The target was a bacterial HicA family toxin of a type II toxin-antitoxin system.

Target sequence: MARLPVCSGEEAVRAFVRAGWQLARQKGSHLSLTKPGNPNVLTVPLHRELDRGLLRALIRKAGLTVEEFEKLLR

Starting nanobody, numbered sequentially along the chain: EVQLVESGGGLVQPGGSLRLSCAASGVTDGTSISGWFRQAPGKGREFVATHFNPGNKGRTNYADSVKGRFTISRDNAGNSVYLQMNSLRAEDTAVYYCLFIVLDKKDPPELEFYWGQGTQVTVSS

Co-folded model of the target and the binder:
């Protein structure tokens, strides 16, 4: 198992914003983030604990390693 | 320091109305989202309504279960958000939490989430 942290949707969004992602849209309990120069859109549910597969996919779309993401969580 | 004060909850009969208020202090600019979530006993926190303001244009979004009955609004002069709840049903019984999501433009930028302590709404005959 990779060193993937357990985190909430809020914590993930905060980490992605620190990495330059911008809040672009909200629908229901989901926030969508975009980053200039990156074609991906990160859609993050505001759950207390993110599904591990979803979190892994978001980190990959963000172009981050798990280690880089973990540092952004602080 | 940011603080949120919720008010307006209470006990009401089915078909009645309540107006929830949430006043934020310490938040003067940078608010991207303000809104309401709720949590019924034994259930997860669920989305109710939000006001999303990227730039100067507000956009409201409602859960399907409350559309046409609930209306979110904001105070033009301050950092308050309101939820007008009409035609209340037993299923609306929950603790209602206000939420403010604020962008702090630092380097790196910080997106901060502020939740209220909750106000109880009980709909019972």
């Amino acid at each position: 198992m990779a060193r993937l942290p357990v985190c909430s949707g809020e914590e993930a969004v905060r980490a992605f914003v620190r990495a330059g992602w911008q809040l672009a849209r909200q629908k229901g309990s989901h926030l969508s983030l975009t980053k200039p120069g990156n074609p991906n859109v990160l859609t993050v549910p505001l759950h207390r604990e993110l599904d591990r597969g979803l979190l892994r996919a978001l980190i990959r779309k963000a172009g981050l390693t798990v280690e880089e993401f973990e540092k952004l969580l602080r | 320091e940011v603080q949120l004060v919720e008010s307006g909850g209470g006990l009401v009969q089915p078909g009645g109305s309540l107006r929830l208020s949430c006043a934020a202090s310490g938040v003067t600019d940078g608010t991207s989202i303000s809104g309401w979530f709720r949590q019924a006993p034994g259930k997860g926190r669920e989305f109710v309504a939000t006001h999303f303001n990227p730039g100067n244009k507000g956009r409201t979004n409602y859960a399907d279960s409350v559309k046409g009955r609930f209306t979110i609004s904001r105070d033009n002069a301050g950092n308050s958000v309101y939820l007008q709840m009409n035609s209340l049903r037993a299923e609306d019984t929950a603790v209602y939490y206000c939420l403010f999501i604020v962008l702090d433009k630092k380097d790196p930028p910080e997106l901060e989430f502020y939740w209220g302590q909750g106000t109880q709404v009980t709909v019972s005959s």

Every structure and outcome here was predicted by computer, and none was measured in an assay.

With the nanobody's Ile33 changed to Glu, Pro109 to Ile and Phe113 to Glu, predicted association fell sharply against the starting design, the initial reference. No reliable pose emerged. In the reference, Ile33 in CDR1 lay against target Leu23 and Gln26, while in CDR3 Pro109 met target Val17 and Phe113 nestled among target Glu10, Val13, Arg14, Leu31 and Leu46. Putting carboxylates on these partly greasy surfaces was plausibly costly.

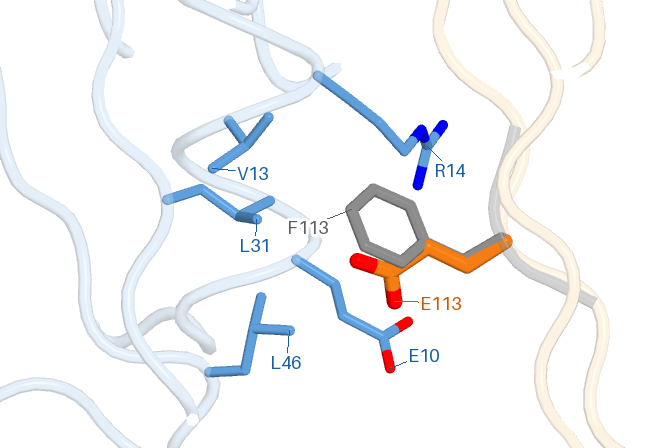
Phe113 to Glu, overlaid on the reference pose by target Glu10, Val13, Arg14, Leu31 and Leu46, with the old side chain gray, the new orange and the target blue. In every panel, a dashed line is a polar contact in that particular model; only those that persist from model to model count as bonds in the text.

The next mutant, Ser32 to Asp, Ile33 to Leu and Phe113 to Leu, was a predicted regression from the reference. Asp32 only grazed target Leu23, as serine had. Leu33 kept target Gln26 but lost Leu23, and Leu113 retained only target Glu10, suggesting that hydrophobicity without the right shape was insufficient.

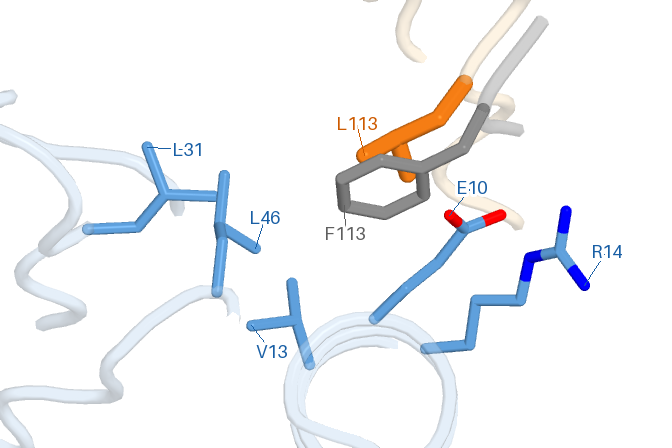
Phe113 to Leu, with target Glu10, Val13, Arg14, Leu31 and Leu46.

The mutant combining Ser32 to Pro, Thr50 to Ser and Pro109 to Gln underperformed the reference in modelled binding. In CDR2, Ser50 preserved threonine's hydrogen bond to target Gln26 but not its packing. Gln109 traded target Val17 for a hydrogen bond to the Arg18 backbone, and Pro32 still just brushed target Leu23. Binder Ile33 and Phe52 lost Leu23, while Leu111 gained it and Glu112 formed a salt bridge with target Arg14. The gains apparently did not repay the lost packing.

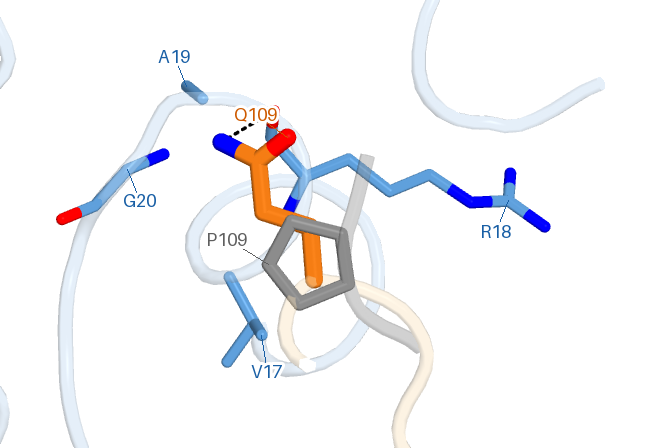
Pro109 to Gln, with target Val17, Arg18, Ala19 and Gly20.

On changing Ser32 to Thr, Phe52 to His and Pro108 to Ile, computed binding went down. Phe52 in CDR2 had spanned the target strand from Leu23 to Gln26, but the more polar histidine held only Arg25. Ile108 lost proline's contact with target Arg18, and Thr32 remained marginal. Binder Ile101 gained target Leu31, but Ile33 slipped off target Gln26 and Pro109 off Val17.

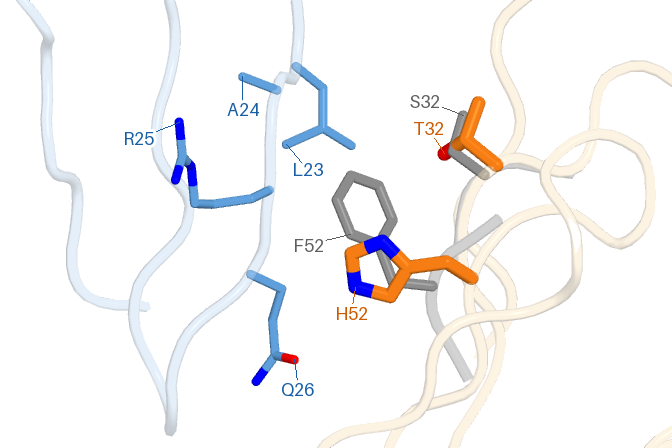
Phe52 to His and Ser32 to Thr, with target Leu23 through Gln26.

For Ile33 to Tyr, Glu110 to Ala and Phe113 to Lys, predicted binding deteriorated greatly, leaving no dependable pose. Alanine could not reproduce the salt bridge from Glu110 in CDR3 to target Arg18, lysine brought positive charge toward target Arg14, and tyrosine added bulk. Any of these could have contributed.

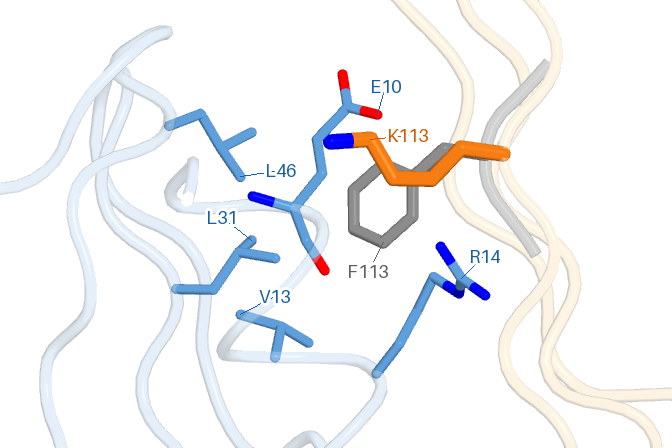
Phe113 to Lys, overlaid on the reference pose by target Glu10, Val13, Arg14, Leu31 and Leu46.

Modelled binding after Leu111 to Phe was far worse than the reference's. This CDR3 leucine had rested against Val17 on the target helix, and replacing it alone left the complex without a credible pose. Both side chains are hydrophobic, so the likely problem was the ring's size or shape.

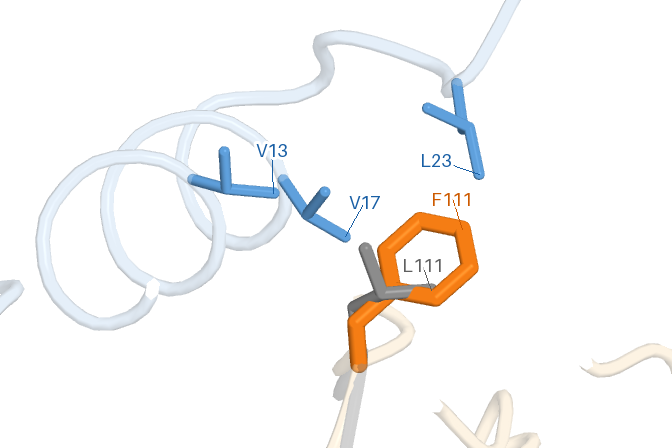
Leu111 to Phe, with target Val13, Val17 and Leu23.

With Ile33 to Val, Pro109 to Gly and Leu111 to His, predicted association weakened severely. The mutant could not be placed with confidence. Both binder residues covering target Val17 had changed, one to flexible glycine and the other to a polar ring, while valine offered less reach toward target Leu23.

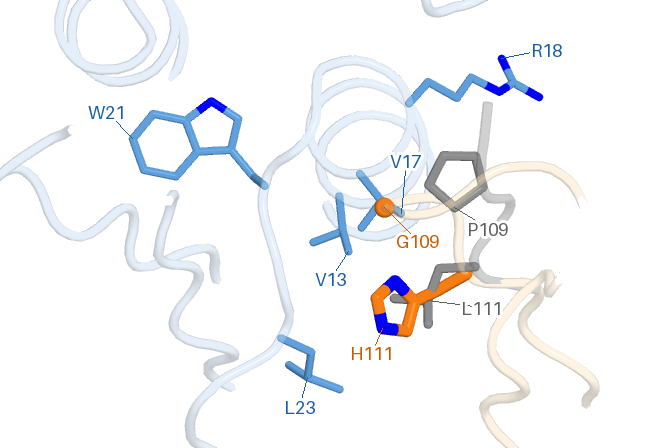
Leu111 to His and Pro109 to Gly, overlaid on the reference pose by target Val13, Val17, Arg18, Trp21 and Leu23.

Thr50 to Gln, Phe52 to Thr and Glu110 to Asp together marked a large predicted regression. No trustworthy pose remained. The mutations altered two binder residues holding target Gln26 and shortened the acid paired with target Arg18, perhaps loosening the strand and helix contacts at once.

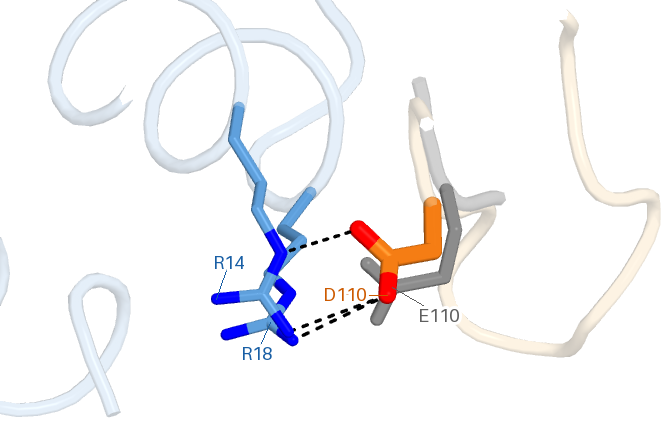
Glu110 to Asp, with target Arg14 and Arg18.

The mutant carrying Ile33 to Val, Thr50 to Asp and Ile101 to Lys fell short of the reference in computed binding. It docked differently, and none of the new side chains held a steady contact. The original residues had met target Leu23 and Gln26 and, faintly, Leu31, so the added charges may have disfavored the original arrangement.

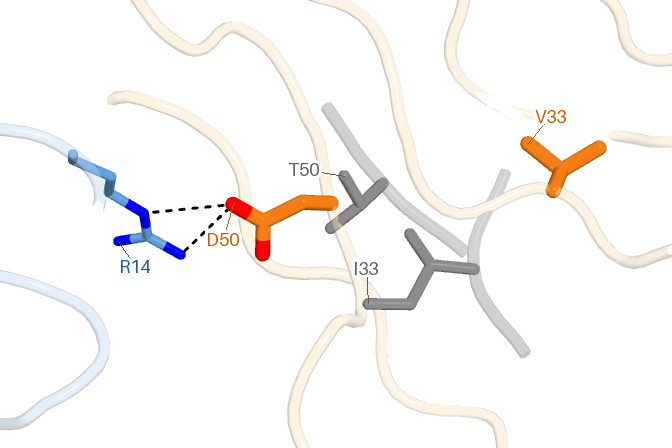
Ile33 to Val and Thr50 to Asp near target Arg14, with the old binder overlaid on the new pose.

When Phe52 went to Thr, Pro109 to Leu and Glu110 to Asp, predicted binding dropped steeply. Again the pose was unresolved. The ring on the target strand, the proline on target Val17 and the glutamate on target Arg18 had all changed, so their shares of the loss could not be separated.

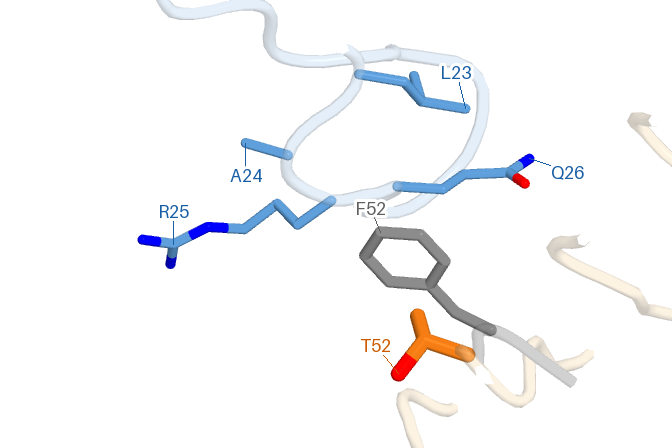
Phe52 to Thr, with target Leu23 through Gln26.

For Pro108 to Ser, predicted binding declined. Proline had leaned against target Arg18, whereas serine, like isoleucine earlier, made no lasting contact. The proline ring probably supplied a fitting surface and may also have held CDR3 in shape.

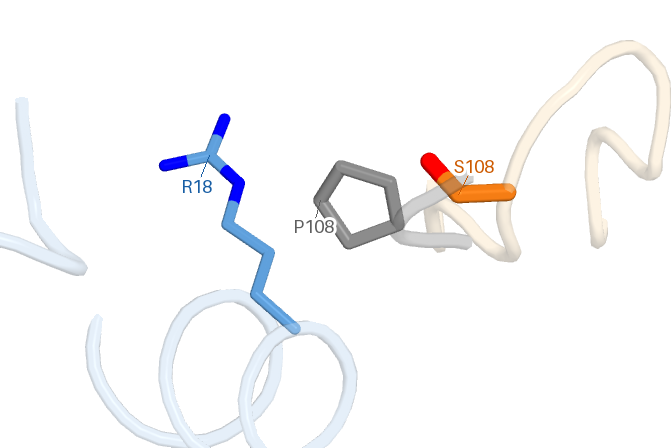
Pro108 to Ser, with target Arg18.

Computed binding after Pro54 to Ile was better than the reference's. This CDR2 proline had made no steady contact, but isoleucine reached target Leu23. The added hydrophobic packing seemed to outweigh binder Thr50 losing its packing against target Gln26, where its hydrogen bond survived. This mutant became the reference.

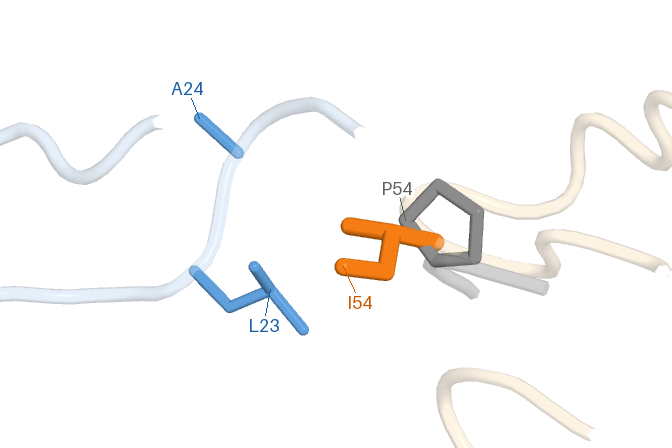
Pro54 to Ile, with target Leu23 and Ala24.

With Thr31 to Ile, Ser32 to Leu and Gly55 to Asn, predicted association improved. Leu32 in CDR1 settled against target Leu23, which serine, aspartate, proline and threonine had only skimmed. Binder positions 31 and 55 had no stable contact before or after. Leucine was thus the likeliest contributor, though it was not tested alone. All three mutations joined Ile54 in the new reference.

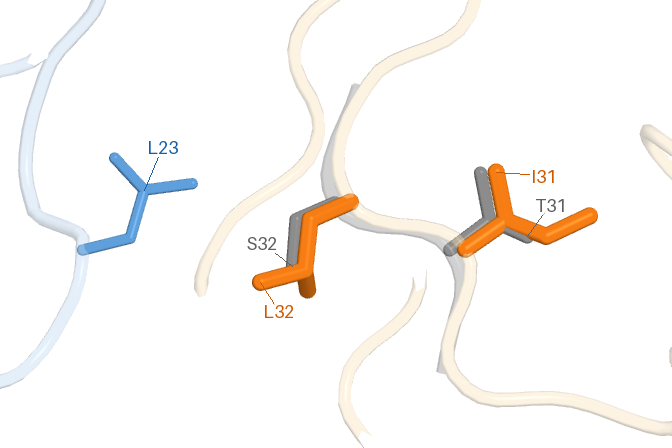
Ser32 to Leu and Thr31 to Ile, with target Leu23.

Pro109 to Leu was a predicted step back from this reference. Proline had sat firmly on target Val17, whereas leucine made only glancing contact with Val17, Arg18 and Gly20. A larger hydrophobic side chain apparently fitted less well than the compact ring.

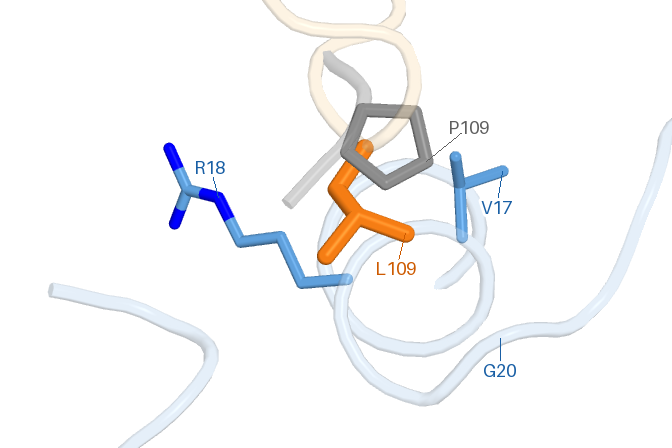
Pro109 to Leu, with target Val17, Arg18 and Gly20.

The mutant with Ile101 to Val, Leu111 to Tyr and Phe113 to Leu trailed the reference badly in modelled binding. It yielded no convincing pose. Tyrosine put a ring by target Val17, where phenylalanine had been poorly tolerated, and the other mutations shrank binder side chains facing target Leu31.

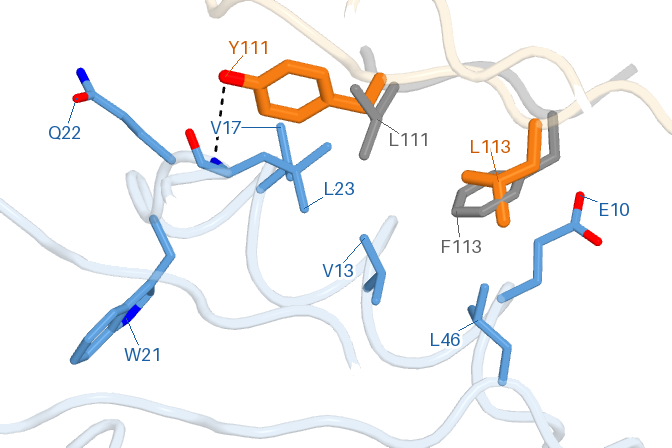
Phe113 to Leu and Leu111 to Tyr, with target Glu10, Val13, Val17, Trp21, Leu23 and Leu46.

On changing Leu111 to Asp, Glu112 to Tyr and Phe113 to Arg, predicted binding fell a long way. No pose could be trusted. Binder Glu112 had held no steady contact, but its neighbors had covered target Val13, Val17, Leu31 and Leu46, a nonpolar surface unlikely to welcome charges.

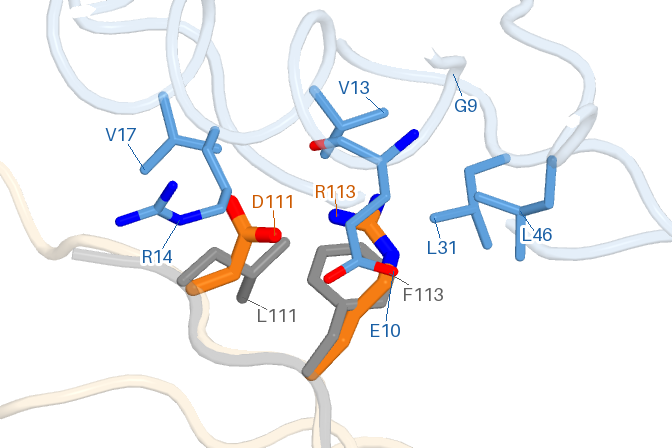
Phe113 to Arg and Leu111 to Asp, overlaid on the reference pose by target Glu10, Val13, Arg14, Val17, Leu31 and Leu46.

For Ser34 to Gln, Phe52 to Ser and Pro109 to Leu, predicted binding persisted roughly unchanged. Ser52 gave up the target strand except for a light touch on Gln26, Leu109 sat loosely as before, and position 34 stayed out of contact. Binder Asn61 also lost its hydrogen bond to target Gln26. New contacts may have compensated: binder Phe37 met target Ser29, Ile54 met target Arg25, and Gln39 hydrogen-bonded to target Arg48. Phe52 was therefore replaceable in this setting, but the reference was kept.

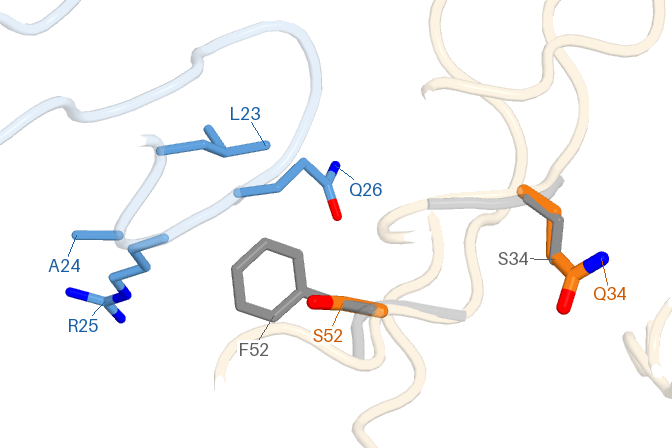
Phe52 to Ser and Ser34 to Gln, with target Leu23 through Gln26.

Modelled binding after Thr50 to Tyr, Glu110 to Phe and Leu111 to Phe was much worse than the reference's. No reliable pose was found. Bulky rings replaced the binder's partners for target Gln26, Arg18 and Val17, and Phe111 alone had earlier been enough to lose the pose.

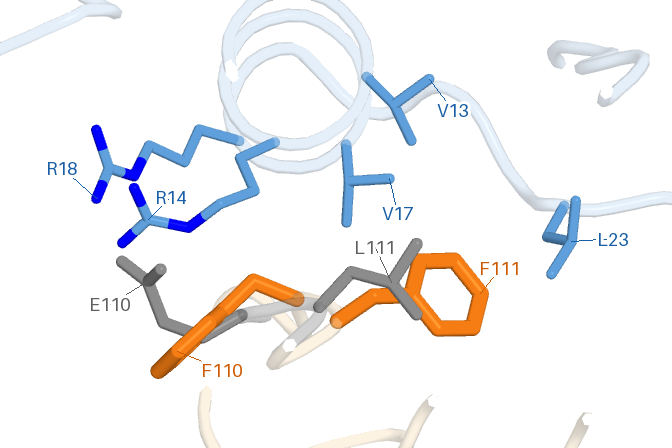
Leu111 to Phe and Glu110 to Phe, overlaid on the reference pose by target Val13, Arg14, Val17, Arg18 and Leu23.

With Lys57 to Ile, predicted association held about level. Neither side chain at this CDR2 position engaged the target steadily, which probably explained the indifference. The mutation was not retained.

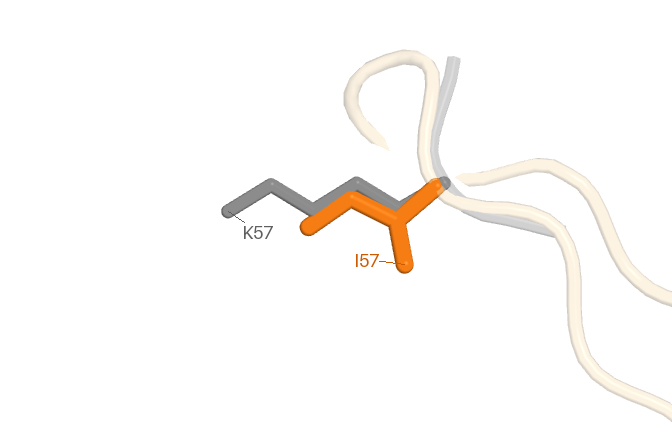
Lys57 to Ile, with no target residue close enough to draw.

The best design carried Thr31 to Ile, Ser32 to Leu, Pro54 to Ile and Gly55 to Asn, and was predicted to bind better than the start, with a confidently modelled interface.

Final sequence: EVQLVESGGGLVQPGGSLRLSCAASGVTDGILISGWFRQAPGKGREFVATHFNINNKGRTNYADSVKGRFTISRDNAGNSVYLQMNSLRAEDTAVYYCLFIVLDKKDPPELEFYWGQGTQVTVSS

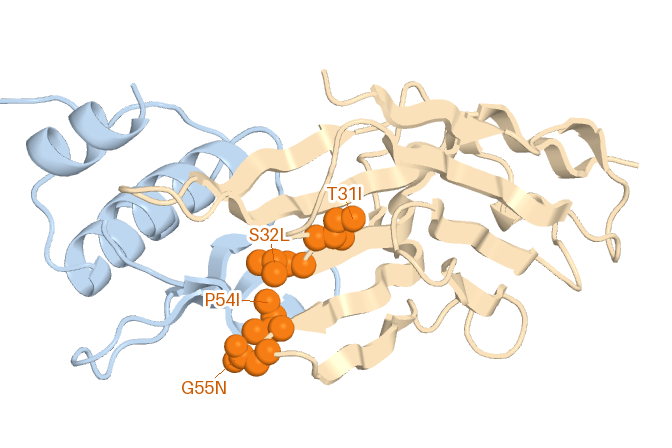
The final complex, target pale blue and binder pale orange, with side chains that differ from the start as orange spheres.

Along the target helix, the predictions favored the original CDR3: Pro108 and the acidic Glu110 against target Arg18, compact Pro109 and aliphatic Leu111 on target Val17, and aromatic Phe113 among target Glu10, Val13, Arg14, Leu31 and Leu46. Single mutations supported the prolines and Leu111, while Glu110 and Phe113 were changed only in combinations. Framework Trp115 added a hydrogen bond to target Glu10.

On the target strand, they favored hydrophobic cover for Leu23 from binder Leu32, Ile33 and Phe52, and hydrogen bonds to Gln26 from binder Thr50 and Asn61. Ile54 also helped, although its Leu23 contact was not evident in the final model. The changes to avoid, by these predictions, were rings at binder position 111, charges on the nonpolar contacts, and loss of the CDR3 prolines or the salt bridge to target Arg18.